The target was a co-chaperone DjlA N-terminal domain-containing protein from Neisseriaceae.

Target sequence: MRTYASDSPEAMARIVCMCIMADSDIDASEFAELQPALYEAIGLNQQEFMTVLAHYLEDIVSDTQGQRINLLQPERVNTLLQEVNGRSERVNTLATALRICKSDNALNNAELALFRHIMQHWQLDLTDLEIEVSLA

Starting nanobody, numbered sequentially along the chain: QVQLVESGGGLVQPGGSLRLSCAASGFTLSKYHMYWVRQAPGKGPEWLSHMFLSGSNKKYTDSVKGRFTISRDNAKNTLYLQMNSLKPDDTAVYYCVAFSLKGGPTPYWGQGTQVTVSS

This is the structural model for those sequences.
Amino acid sequence: MRTYASDSPEAMARIVCMCIMADSDIDASEFAELQPALYEAIGLNQQEFMTVLAHYLEDIVSDTQGQRINLLQPERVNTLLQEVNGRSERVNTLATALRICKSDNALNNAELALFRHIMQHWQLDLTDLEIEVSLA
Amino acid sequence: QVQLVESGGGLVQPGGSLRLSCAASGFTLSKYHMYWVRQAPGKGPEWLSHMFLSGSNKKYTDSVKGRFTISRDNAKNTLYLQMNSLKPDDTAVYYCVAFSLKGGPTPYWGQGTQVTVSS
């Protein structure tokens, strides 16, 4: 897994990609091609976002050595989370991911578990996000 | 059975062109992220190009940008790599790779096709 600078748009975008792809029913590239506002919220254009996604998938495929891929492996998730340390960057990252996931469907159990994990890891709650989201 | 089969490799002189094909069977190629990867003897794999699901978004590594073009034919379920202005440094085994979480969490690799650029 390659390294991005702390609090960079690339580090944030990779976490957004992970959240979108959590249940493997939705590919982040499909959203990015249709909804430019999604990556613009984190400070990237479409080409930059698609480059981050391409590199993320390349790193995952290279790391698995032909075995089954688990995007939500705890060490992989926590490695990505360590690259976003500013409170405003953490809030923006989660808010962006939630808007994307909520805009398509209600959050499924895998997405809810992932969001709760990230919120606990980053010490955020719903009031920090200033977003009305059902996390039932 | 899922299978990727590369073809179109061979011996070519510097400055020449080749077109590689990767025929997919057992799955719909347009449902997968598709890649071209090469490996020269004694070197690690180099990820050359990525075609996203829609086929309109494509990425290339700097060493091949402007010389290589990734494309696909959905009716034939086949991926292509057009290679122009070939250099001796392009000598390698070329693989196609397919990946999609929806289609299965295991990446598919072809067996590879040899490209040799030499006088």

All structures and effects described here came from computation, and none was measured by experiment.

The first mutant, His33Phe in the binder's CDR1, was expected to enhance affinity. The histidine had hydrogen-bonded to the target's Asp27 and touched Leu57. Phenylalanine gave up that bond and lay against the target's Ala28, Met50, Leu53 and Leu57, while the nanobody repositioned and its Tyr35 bonded to the backbone of target Ala54. A nonpolar ring probably suited this hydrophobic patch better than a polar one. The mutant became the running best, the design on which further swaps were made and against which they were judged.

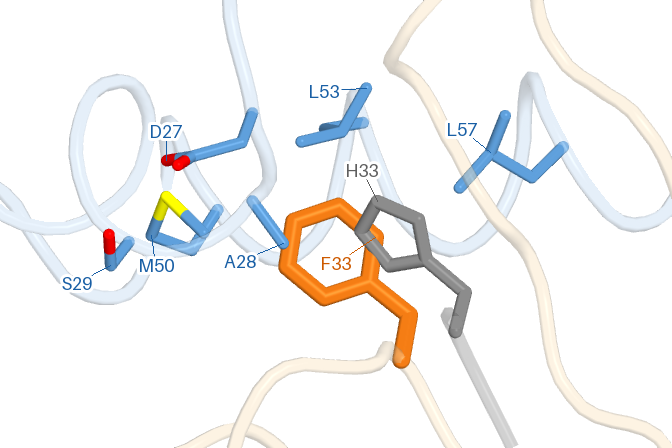
His33Phe beside target Asp27, Ala28, Met50, Leu53 and Leu57, with the old side chain in gray, the new one in orange and target residues in blue. Dashes in these pictures mark polar contacts in a single prediction; only those that persist from model to model count as bonds in the text.

With Phe33Arg+Tyr35Thr, predicted binding was sharply reduced, and the pair was dropped. No reliable binding arrangement emerged, so the new contacts could not be read. The swaps put a charge where phenylalanine had met hydrophobic side chains and removed the tyrosine that reached the target's Ala54 and Glu58. Either could have been costly.

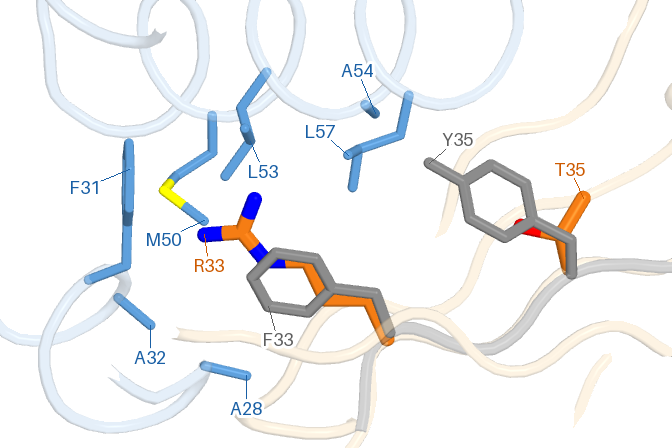
Phe33Arg+Tyr35Thr, laid onto the earlier design's pose, near target Ala28, Phe31, Leu53, Ala54 and Leu57.

Ser100Lys+Pro105Leu, in CDR3, came out behind in the prediction and was set aside. Neither serine nor lysine at position 100 touched the target consistently. Leucine extended the proline's contact with target Leu71 to Met21 and Ile60, but the binder moved and its Lys102 lost hold of the target's Asp25 and Ile26. Those losses may have outweighed the added hydrophobic contact.

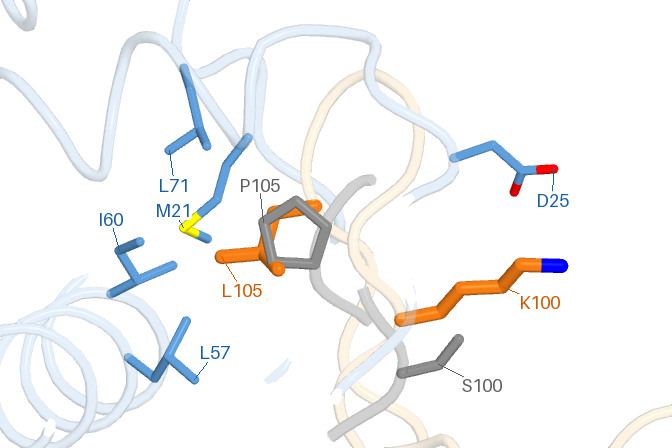
Ser100Lys+Pro105Leu with target Met21, Asp25, Leu57, Ile60 and Leu71.

The CDR2 pair Leu53Gly+Asn57Asp was predicted to be helpful and became the running best. The leucine had rested on the target's Ala28 and Ala32, which glycine only grazed, while aspartate sat more firmly against target Met50 than asparagine had. The binder's Lys31 gained contact with target Asp27 and a backbone hydrogen bond with Ala28. Removing the leucine may have let CDR1 settle closer, though the two swaps were not separated.

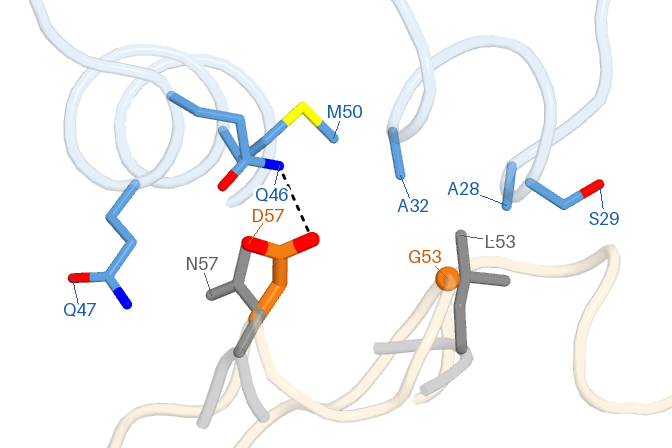
Leu53Gly+Asn57Asp with target Ala28, Ser29, Ala32, Gln47 and Met50.

Pro105Leu, now tried alone, was expected to reduce affinity greatly and was not kept. The proline had fitted among the target's Met21, Leu57 and Leu71, and leucine retained Met21 and Leu71 but lost Leu57. With CDR3 in this arrangement, the compact, rigid proline apparently served better than a longer side chain.

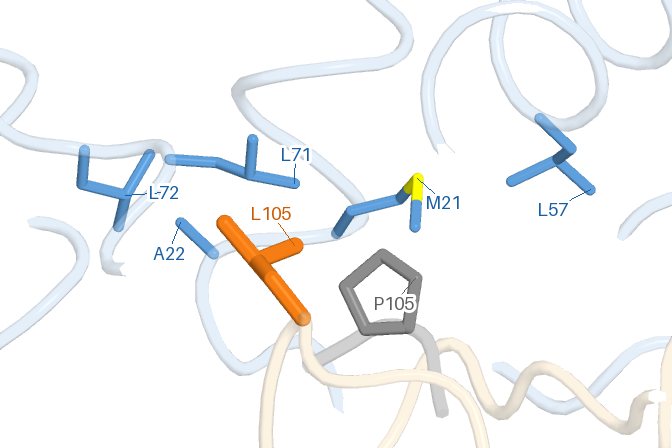
Pro105Leu with target Met21, Leu57 and Leu71.

Phe52Met+Leu101Arg fell far behind in the prediction, leaving the running best in place. Methionine in CDR2 kept the ring's contacts with the target's Met50 and Ala54 and added Leu53 and Leu57. Arginine in CDR3 hydrogen-bonded to the backbone of target Ser24, Asp25 and Ile26, but lost the leucine's contact with Phe31. The longer list of contacts did not explain the result; one possible cost was stripping water from a charged group beside target Met21.

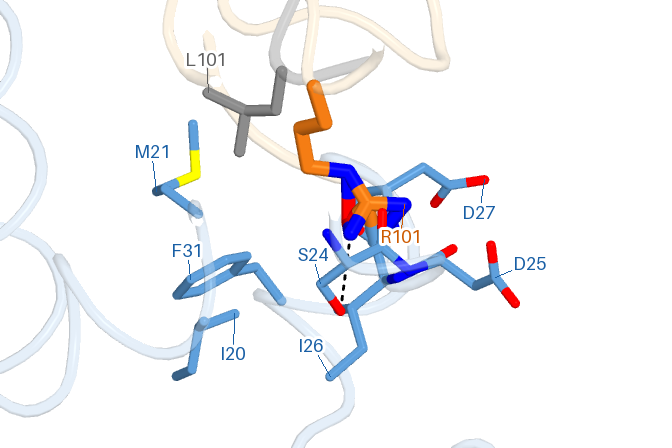
Leu101Arg with target Met21, Ser24, Asp25, Ile26, Asp27 and Phe31.

Predicted binding was reduced by Gly53Ser+Leu101Gln, which was also discarded. Serine made no lasting contact, and glutamine merely brushed the target's Asp27 where leucine had lain against Met21 and Phe31. The binder shifted, its His50 leaving target Ala54 and its Pro107 leaving target Val61. Losing a hydrophobic anchor at position 101 was a plausible cause.

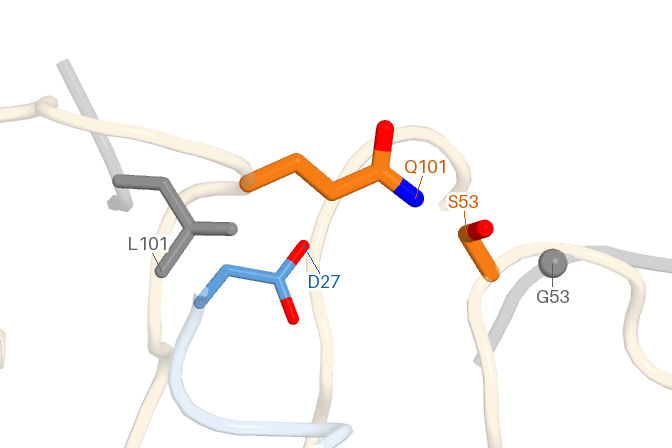
Gly53Ser+Leu101Gln near target Asp27, with the old binder laid onto the new pose.

Ser56Thr+Phe99His was predicted to be very harmful and went no further. Position 56 stayed clear of the target with either residue. At position 99 in CDR3, phenylalanine had covered Leu57 and Val61 on a target helix, whereas histidine touched Leu57 and Ile60. The binder's Tyr35 also lost its hydrogen bond to target Ala54. A polar ring was probably a poor partner for this aliphatic surface.

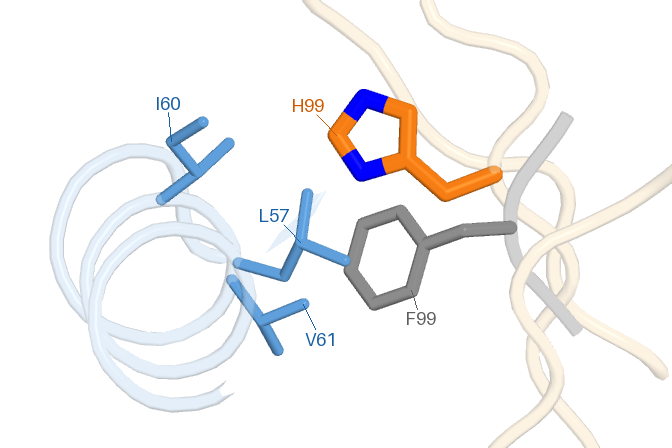
Phe99His with target Leu57, Ile60 and Val61.

The mutant Tyr35His+Asp57Gly was expected to reduce affinity severely and was rejected. Histidine touched the target's Leu57 but lacked the tyrosine's backbone bond to Ala54 and its contact with Glu58, while glycine abandoned target Met50. The nanobody reoriented, and its Trp47 and Pro107 came off target Val61. Tyrosine's reach may have helped hold the binder in register along the helix, although the glycine could share the blame.

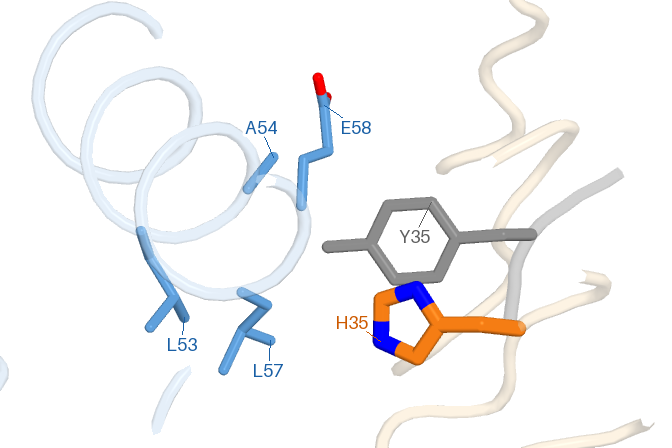
Tyr35His with target Leu53, Ala54, Leu57 and Glu58.

Gly103Pro, a single swap in CDR3, left predicted binding much reduced, so glycine stayed. It had only skimmed the target's Ser24. Proline met target Asp23, but the binder's Pro105 lost contact with target Leu71. Glycine permits backbone angles that proline forbids, and the loop probably needed that freedom.

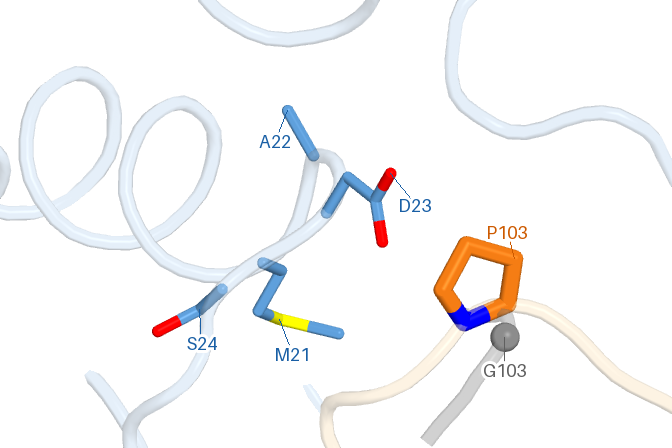
Gly103Pro with target Met21, Asp23 and Ser24.

Phe99Ile+Pro107Asn came out ahead in the prediction and became the running best. Isoleucine preserved the hydrophobic contacts with the target's Leu57 and Val61. Asparagine kept the proline's contact with Val61 and also reached a target loop, touching Ile69, hydrogen-bonding to the backbone of Gly66 and Gln67, and pairing its own backbone with that of Gln67. The binder's Pro105 gained a backbone bond with target Ile69 as well. Unlike proline, asparagine can donate hydrogen bonds from both main chain and side chain, which made it the likelier contributor, though it was not tested alone.

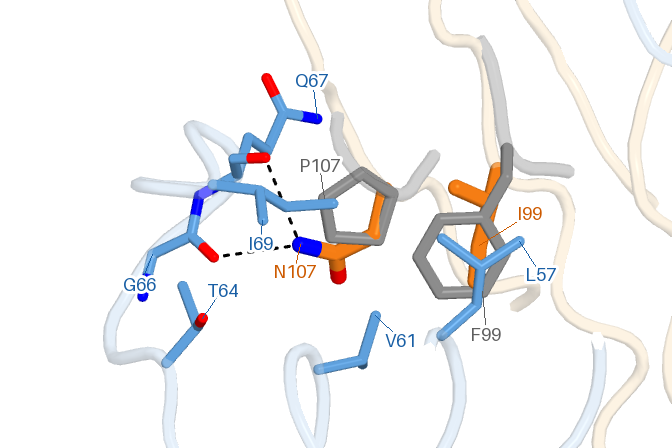
Phe99Ile+Pro107Asn with target Leu57, Val61, Gly66, Gln67 and Ile69.

With Ser54Asp+Pro105Leu, predicted binding was improved, and both swaps entered the running best. Position 54 in CDR2 had no persistent contact before or after. Leucine kept the proline's backbone bond with target Ile69 and its contacts with Ile69 and Leu71, and added Ile60. The same swap had fared badly earlier, but CDR3 now lay along the target's loop, which may have aimed the leucine into a hydrophobic cluster. An indirect contribution from the aspartate could not be excluded.

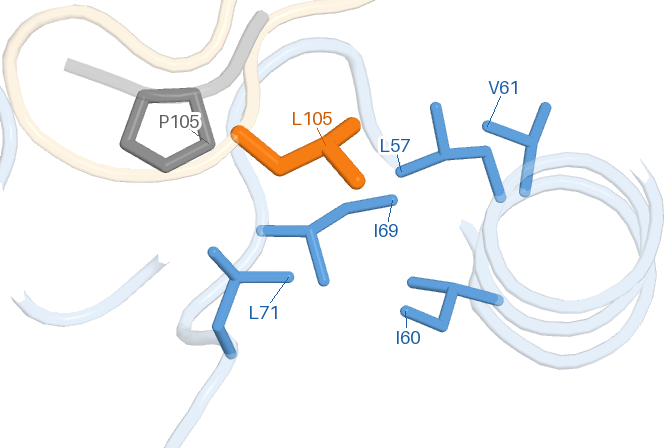
Pro105Leu with target Leu57, Ile60, Val61, Ile69 and Leu71.

Gly53Thr was predicted to be harmful and was not adopted. Threonine made a firmer contact with the target's Ala32 than glycine had, yet across the interface the binder's Leu105 lost target Ile69 and its Thr106 lost target Gln67. Added bulk in CDR2 may have tilted the nanobody enough to loosen CDR3.

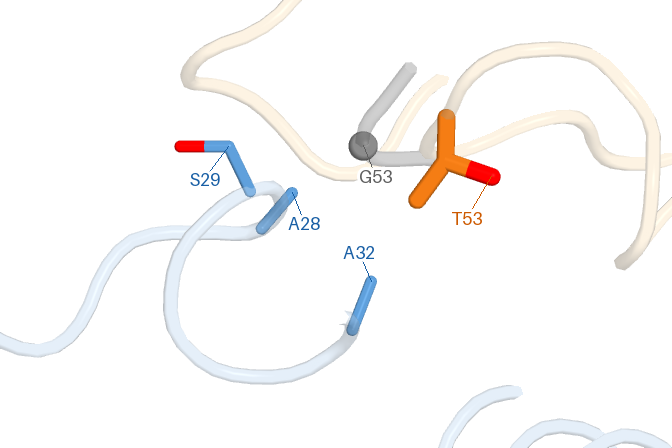
Gly53Thr with target Ala28, Ser29 and Ala32.

The swaps Leu101Lys+Leu105Ile were expected to reduce affinity, and both leucines were retained. Lysine still touched the target's Met21 and added hydrogen bonds to the backbone of Met21 and Ser24. Isoleucine held only target Leu71, losing Ile60 and Ile69, and the binder's Asn107 lost its bonds to target Gln67. Branching next to the backbone may have fitted poorly at position 105, and the lysine's new bonds evidently did not rescue the pair.

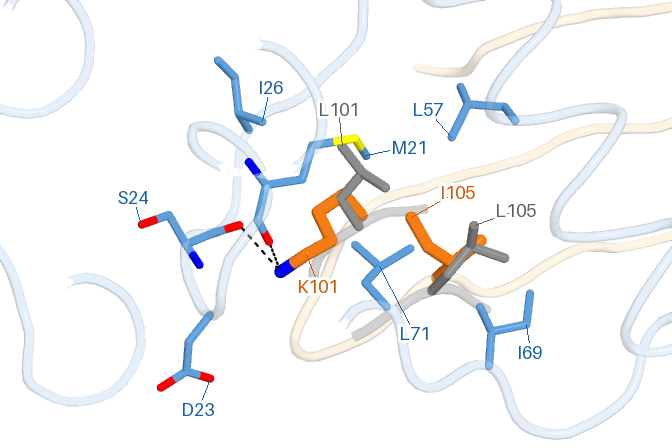
Leu101Lys+Leu105Ile with target Met21, Ser24, Ile69 and Leu71.

Gly53Leu+Asp57Phe came out far behind in the prediction and was abandoned. Leucine pressed against the target's Ala28, Ser29 and Ala32, and phenylalanine spread from Met50 to Gln46 and Gln47. Meanwhile CDR1 loosened: Ser30 lost its backbone bond with target Ser29, Lys31 left target Asp27, and Phe33 left target Phe31. The bulkier CDR2 seemed to gain its contacts at CDR1's expense.

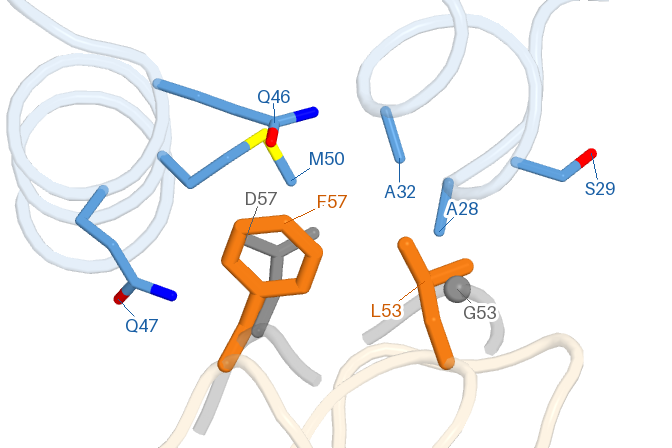
Gly53Leu+Asp57Phe with target Ala28, Ser29, Ala32, Gln46, Gln47 and Met50.

For Phe33Thr+Asp57Ile, predicted binding was reduced, and the running best stood. Phenylalanine had contacted the target's Asp27, Ala28, Phe31, Leu53 and Leu57, a patch that the small threonine scarcely reached. Isoleucine added target Gln46 to Met50, but the binder's Leu105 let go of target Ile69. Leaving the hydrophobic patch unfilled was the more obvious liability.

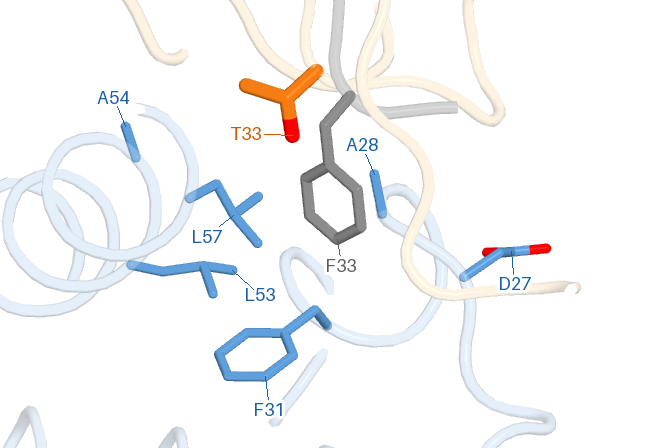
Phe33Thr with target Asp27, Ala28, Phe31, Leu53, Ala54 and Leu57.

Leu105Trp+Asn107Tyr was predicted to be strongly harmful and was not carried forward. Tryptophan reached the target's Met21 and Val61 in addition to Ile60 and Leu71, but lost Ile69 and the backbone bond there. Tyrosine bonded to target Thr64 and still to the backbone of Gly66 and Gln67, yet the main-chain pairing with Gln67 disappeared. The large rings probably held CDR3 away from the target's loop.

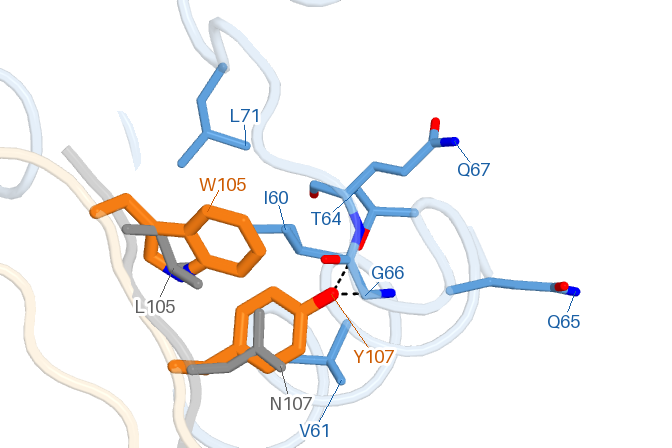
Leu105Trp+Asn107Tyr with target Ile60, Val61, Thr64, Gly66, Gln67 and Leu71.

Phe52Trp+Leu105Asn was expected to reduce affinity by a wide margin and was dropped. Tryptophan added the target's Met50 to the existing Ala54 contact, while the binder's Asp57 lost Met50. Asparagine touched only target Leu71, giving up Ile60, Ile69 and the backbone bond. A polar amide likely suited that cluster poorly, though the tryptophan's share was unknown.

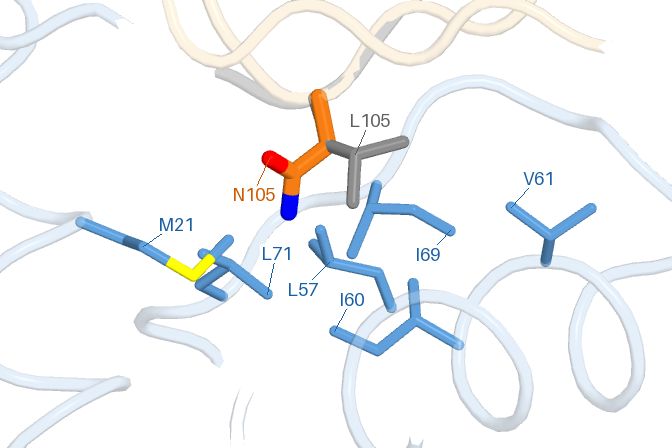
Leu105Asn with target Met21, Leu57, Ile60, Ile69 and Leu71.

The best design overall carried His33Phe+Leu53Gly+Ser54Asp+Asn57Asp+Phe99Ile+Pro105Leu+Pro107Asn. It came out far ahead of the starting nanobody in the prediction, with a confidently modelled interface.

Final sequence: QVQLVESGGGLVQPGGSLRLSCAASGFTLSKYFMYWVRQAPGKGPEWLSHMFGDGSDKKYTDSVKGRFTISRDNAKNTLYLQMNSLKPDDTAVYYCVAISLKGGLTNYWGQGTQVTVSS

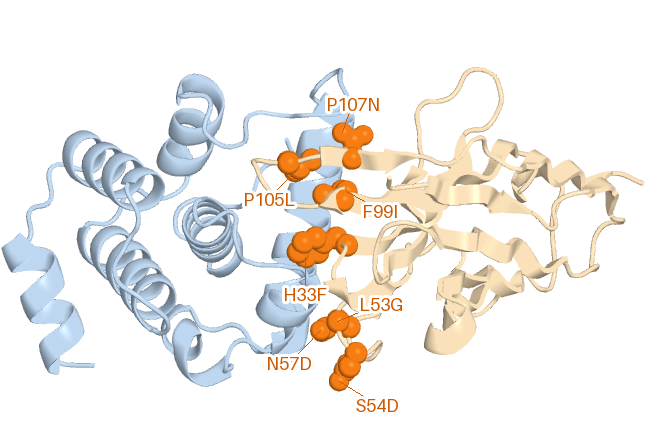
The whole final complex, with the target in pale blue, the binder in pale orange and the side chains that differ from the start as orange spheres.

Taken together, the predictions favored a binder that covered the target's hydrophobic helical surface and paired with the loop backbones on either side. The clearest preference was for phenylalanine at binder position 33, against target Phe31, Leu53 and Leu57. The best design also placed Tyr35 and Phe52 against target Ala54, framework Trp47 against target Glu58 and Val61, a nonpolar residue at 99 over target Leu57 and Val61, and Leu101 on target Met21. In CDR3, Asn107 supplied hydrogen bonds to the backbone of target Gly66 and Gln67. Leucine at 105, among target Ile60, Ile69 and Leu71, was favored only once that pairing was in place.

The predictions also favored glycine at binder position 53, where a side chain appeared to disturb other loops, and glycine over proline at 103. They went against mutants with polar or charged residues at 33, 99, 101 or 105, smaller residues at 35, or large aromatic rings at 57, 105 and 107, although those verdicts came from paired swaps. Extra contacts were generally unrewarded when they came at the price of the hydrophobic fit or the backbone hydrogen bonds.